Recognition of a D-alanyl carrier protein by a minibinder

The target was a D-alanyl carrier protein from Verrucomicrobiota, possibly a single domain of the full protein. Its site was a mostly helical surface with adjoining loops, where nonpolar side chains lay among charged ones. Structures and outcomes alike came from computation, and none was measured in an assay.

Target sequence: MSTSFSEKVLQLVASVAETDEVRTNLDLPLYDNQLFDSIRTVELMIRIEEEFGLKISPAEFERENWLTPRKIIADLERRLQVKV

Starting binder, 66 residues: MNFLKNMSKRDAAVAILWAVYEYISIQGEPPEEVEEILRELGRIFPDDPRIQRLIKLLLRKIERNQ

The binder faced the site with its first and third helices. The nonpolar part included target I39, V42, M45, I46 and P58, bordered by acidic E18, D37, E43, E49 and E50 and basic R40, R47 and K55. Every swap below was made in the binder. Each mutant was built from and compared with the current lead, initially the starting design.

1. R64G removed a side chain near the end of helix 3 that lay against target E50 and formed a salt bridge with it. Predicted affinity was essentially unchanged, and the swap was not kept. Glycine made no lasting contact, which suggested that this peripheral ion pair contributed little.

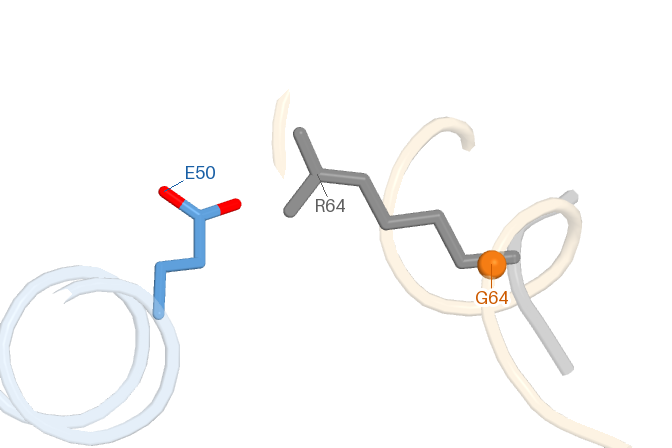
R64G near target E50, with the old side chain gray, the new one orange and target residues blue. The close-ups each come from a single predicted structure, whose polar contacts are dashed; the discussion ignores those that don't recur across predictions.

2. W18F/Y21M/E22F/R64H mainly altered helix 1. W18 had covered target S38, T41, V42, P58 and F61, while Y21 had touched target V42, M45, I46 and P58 and hydrogen-bonded to the I56 backbone. E22 had met target P58, and R64 target E50. The combination was predicted to impair binding and was dropped. The model could not place this mutant reliably, so the loss could not be traced to any one swap.

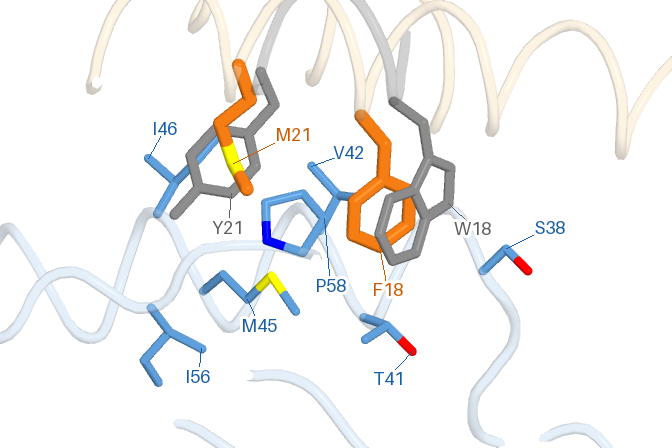
W18F/Y21M with target S38, V42, M45, I46 and P58.

3. R10K/R50Q/R53M/L58R replaced R10, which grazed target I39; R50 and R53, both paired with target E18 and the latter also with E43; and L58, which rested on target I46. Predicted affinity decreased, and the lead stood. No dependable arrangement emerged. Removing salt bridges or putting a charge beside I46 might have been responsible, but these effects were not separated.

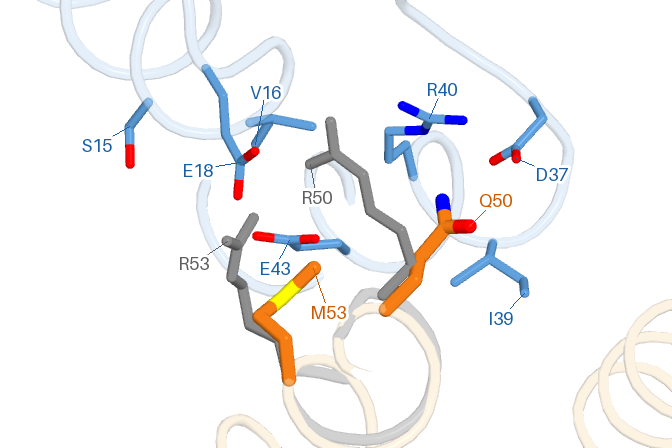
R50Q/R53M, overlaid on the earlier design's pose, with target E18, R40 and E43.

4. L54V shortened a helix 3 residue that touched target I39 and V42. Predicted affinity increased greatly, and this mutant became the current lead. Valine contacted target I39 and E43, and its neighbors adjusted: V14 reached target S38, Y21 moved its hydrogen bond from the target I56 backbone to E49, and R53 lost target E18. The smaller side chain probably let the helices settle into a better fit.

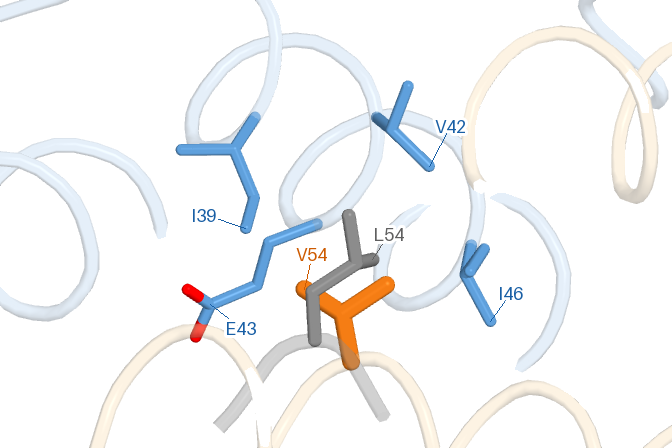
L54V with target I39, V42, E43 and I46.

5. V20I added a carbon to a helix 1 residue with no persistent target contact. Predicted affinity held about level, and valine was retained. Isoleucine also stayed out of the interface, which would explain the indifference.

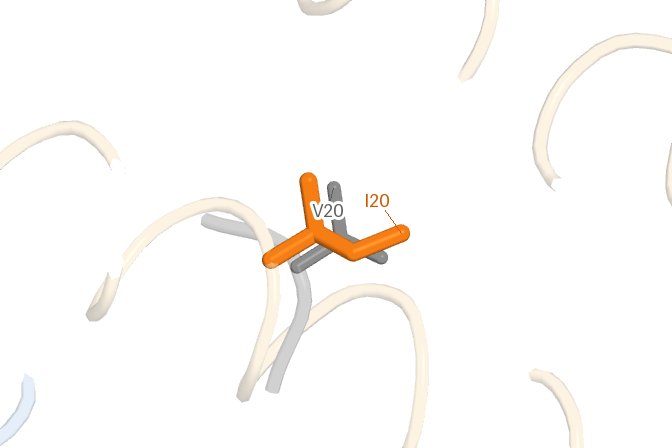
V20I, with no target residue near enough to be drawn.

6. L57I exchanged isomers in helix 3, where leucine lay against target I46 and R47. The swap was predicted to impair binding severely and was discarded. Isoleucine kept I46 but lost R47. Because it branches closer to the backbone, it probably could not fill the same space, despite being similarly hydrophobic.

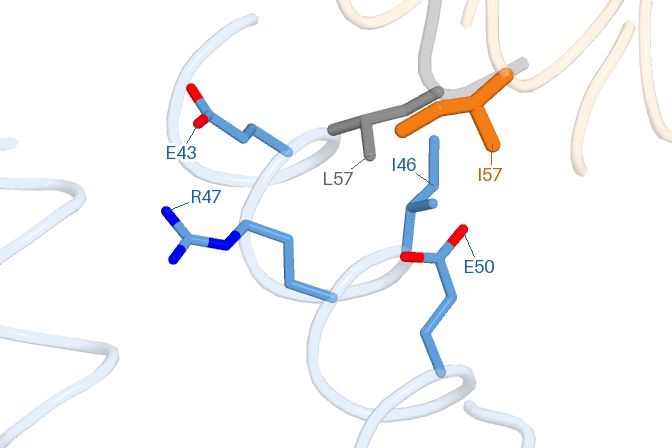
L57I with target E43, I46, R47 and E50.

7. V14T/W18A/E22F/R64K changed V14, beside target S38 and I39; W18, spread from target S38 to F61; E22, on target P58; and R64, by now only brushing target E50. Predicted affinity fell sharply, leaving the lead in place. T14 and F22 kept their partners and K64 had none, while A18 scarcely reached target V42 and P58. The space vacated by tryptophan was a plausible cause, though no mutant isolated it.

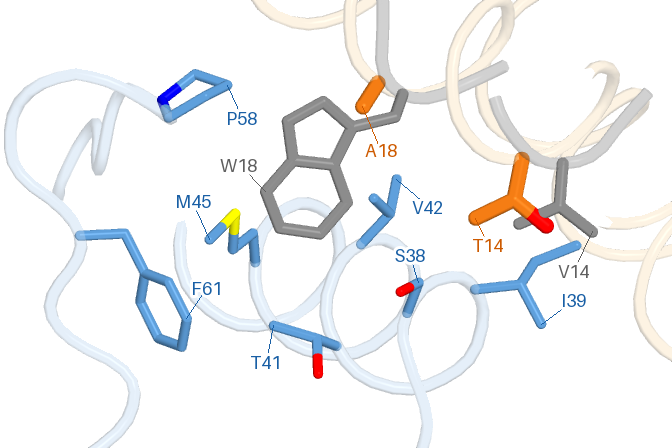
V14T/W18A with target S38, I39, V42, P58 and F61.

8. Y21L replaced the helix 1 tyrosine that contacted target V42, M45, I46 and P58 and hydrogen-bonded to E49. Predicted affinity increased, and the mutant took over as the current lead. Leucine preserved the nonpolar contacts without the hydrogen bond, and R64 regained its bridge to target E50. Nonpolar fit appeared to matter more here than the hydroxyl group.

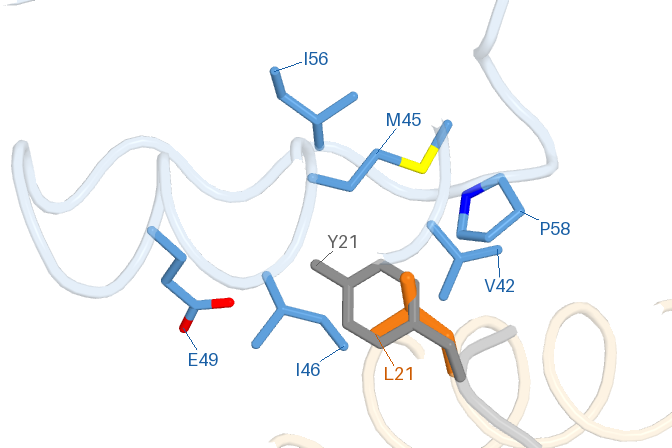
Y21L with target V42, M45, I46, E49 and P58.

9. L57Y put an aromatic ring in place of the leucine touching target I46 and R47. A large decrease in predicted affinity followed, and leucine stayed. Tyrosine contacted target I46 and E50 and hydrogen-bonded to E49, but it left R47, and R64 lost its salt bridge. The new polar contact apparently could not compensate for a poorly matched shape.

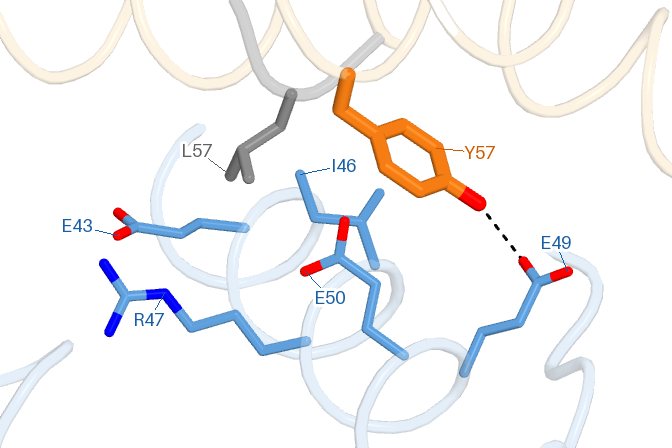
L57Y with target I46, R47, E49 and E50.

10. R53K exchanged basic residues in helix 3, where arginine lay along target E43 and paired with its charge. Predicted affinity scarcely moved, and the swap was not adopted. Lysine reproduced both interactions, although it approached the like charge of target R47. Either long, positive side chain seemed adequate.

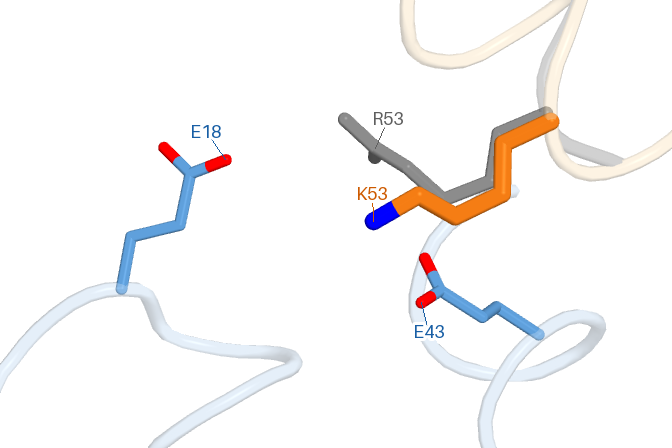
R53K with target E18 and E43.

11. L57R introduced a charge where leucine met target I46 and R47. It was predicted to impair binding and was set aside. Arginine retained both contacts and bridged to target E50, but its charge sat near R47. Meanwhile I51 lost target I39, R53 no longer lay along target E43, and R64 lost its bridge. Repulsion and disturbed packing probably outweighed the new ion pair.

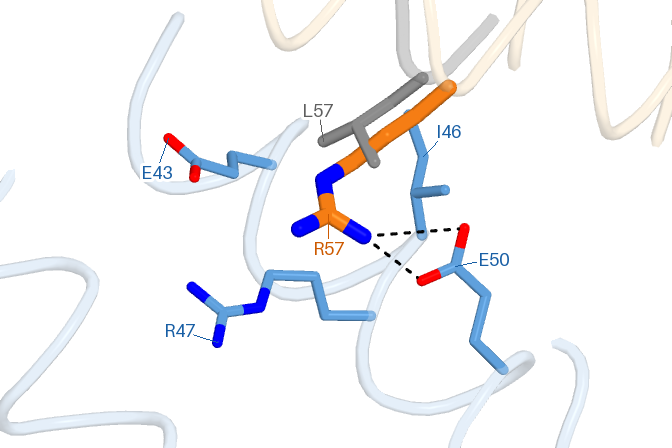
L57R with target I46, R47 and E50.

12. K61H replaced the helix 3 lysine that formed a salt bridge with target E49. Predicted affinity decreased, so lysine remained. Histidine still touched E49 and hydrogen-bonded to it, but it is mostly uncharged at neutral pH. This acidic partner seemed to favor a full positive charge.

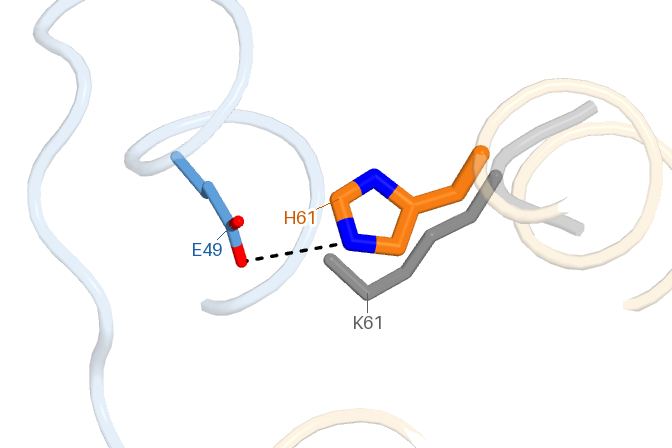
K61H with target E49.

13. L21I moved the branch point of the leucine resting on target V42, M45, I46 and P58. Predicted affinity dropped steeply, and the lead was unchanged. Isoleucine reached only V42 and P58, while E22 lost target A59 and S25 lost target S57. Early branching likely denied it the reach toward M45 and I46 that leucine and tyrosine shared.

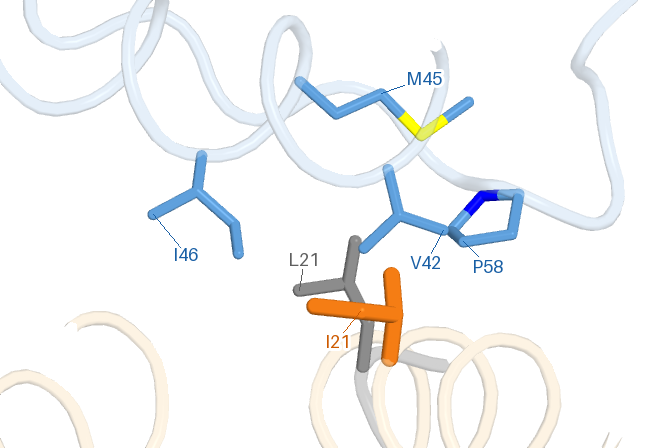
L21I with target V42, M45, I46 and P58.

14. R10Q/E22A/I51V/L57F altered R10 and I51, both near target I39; E22, against target P58 and A59; and L57, against target I46 and R47. Together the swaps were predicted to impair binding greatly, and none was kept. The bound position was too uncertain to interpret. The other results at position 57 made L57F a suspect, without establishing it as the cause.

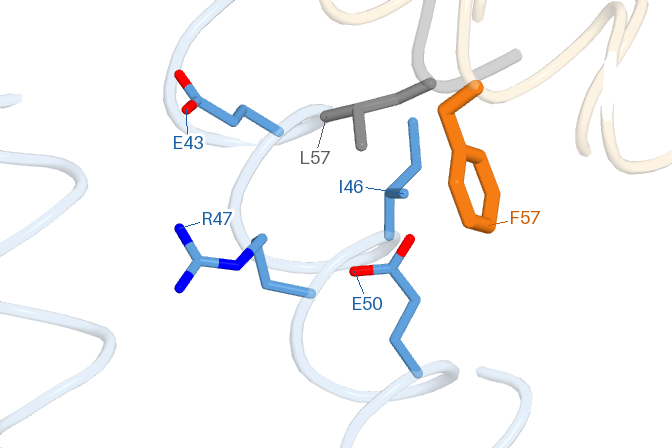
L57F with target E43, I46, R47 and E50.

15. R64Y substituted an aromatic residue for the arginine paired with target E50. There was no appreciable change in predicted affinity, and arginine stayed. Tyrosine, like glycine, found no stable partner, again suggesting that this bridge was dispensable.

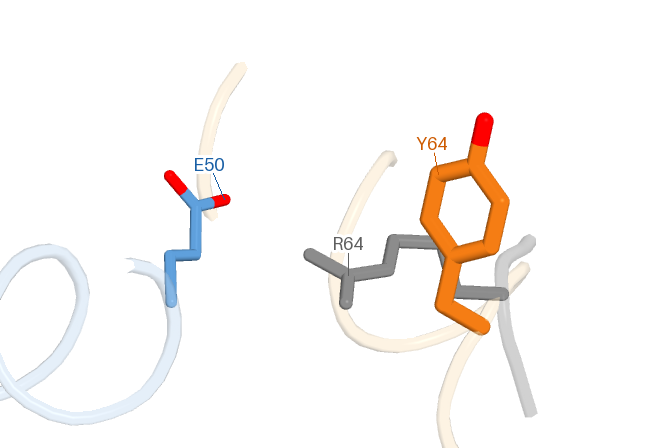
R64Y with target E50.

16. R10W/W18Q/G42A/R50D spanned all three helices. R10 had skimmed target I39, W18 had covered the patch around target V42 and P58, and G42 in helix 2 had no regular target contact. R50 had touched target I39 and R40 and paired with E18, with its charge close to that of R40. The combination was predicted to improve binding and became the current lead. W10 lay against target D37 and I39, Q18 kept target V42 and P58, and A42 remained outside the interface. D50 bridged to target R40, though near acidic E18, D37 and E43. E22 gained hydrogen bonds to target S57 and the A59 backbone. Added burial and the charge reversal may have helped, but no single swap could be credited. Tryptophan at position 18 was evidently not essential in this setting.

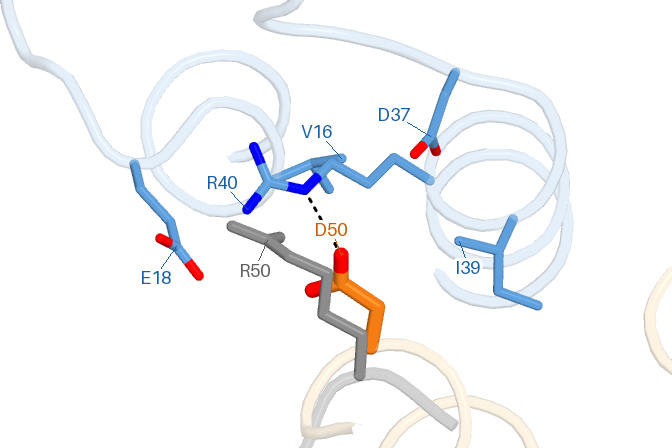
R50D with target E18, D37, I39 and R40.

17. E22H replaced the helix 1 glutamate that touched target P58 and hydrogen-bonded to S57 and the A59 backbone. The result was a decrease in predicted affinity, and glutamate was kept. Histidine preserved only the S57 bond. A flexible carboxylate probably suited this stretch of the target better than a rigid ring.

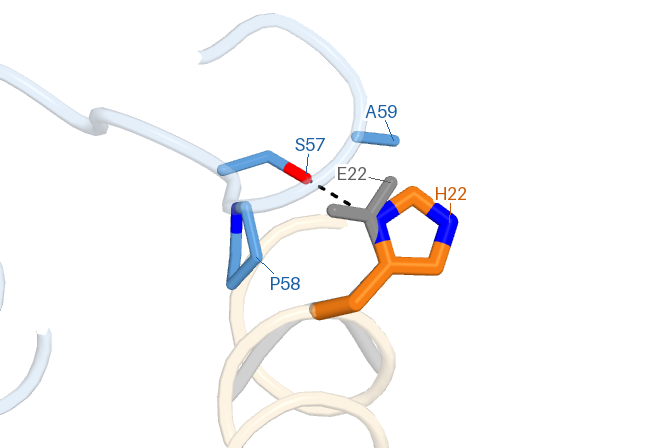
E22H with target S57, P58 and A59.

18. L21Y restored tyrosine where leucine now contacted target M45, I46 and P58. Predicted affinity was about the same, and leucine was retained. Tyrosine kept those contacts and hydrogen-bonded to target E49 and the M45 backbone. The contacts did not explain why leucine's earlier advantage had gone, although the intervening swaps, including nearby W18Q, may have changed the fit.

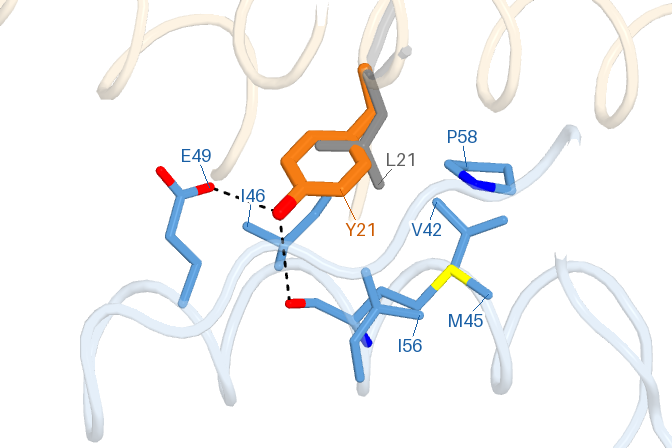
L21Y with target M45, I46, E49 and P58.

The best design overall was mutant 16, which carried R10W/W18Q/Y21L/G42A/R50D/L54V and had much higher predicted affinity than the start.

Final binder: MNFLKNMSKWDAAVAILQAVLEYISIQGEPPEEVEEILRELARIFPDDPDIQRVIKLLLRKIERNQ

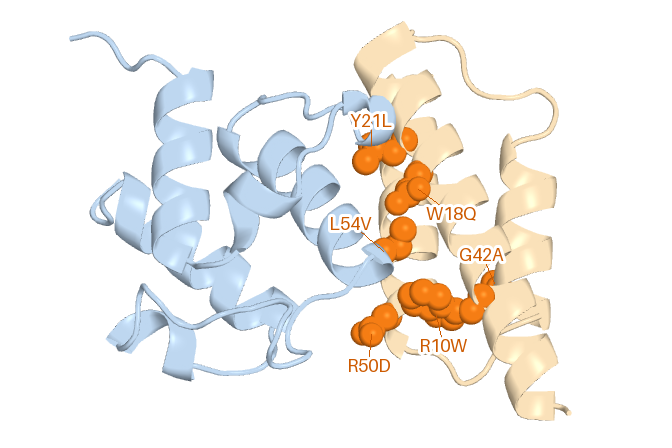
The final complex, with the target pale blue, the binder pale orange and side chains that differ from the start as orange spheres.

The predictions favored closely fitted nonpolar side chains at the center of the interface. Binder position 54 preferred compact valine to leucine beside target I39. Position 57 needed leucine against target I46 and R47, with isoleucine, tyrosine and arginine all less suitable. Position 21 needed to reach target M45 and I46 as well as P58, which leucine and tyrosine did and isoleucine did not. Binder V14, I51 and L58 completed this surface, while W10, Q18 and D50 were supported only as a group, together with A42.

Around the center, the predictions favored glutamate at binder position 22 for target S57 and A59, lysine at 61 for target E49, and either arginine or lysine at 53 for target E43. Positions 20 and 64 tolerated the single swaps tried. The changes to avoid were branching next to the backbone at 21 or 57, a ring or positive charge at 57, and histidine at 22 or 61. An added hydrogen bond or salt bridge did not make up for poorer packing in these models.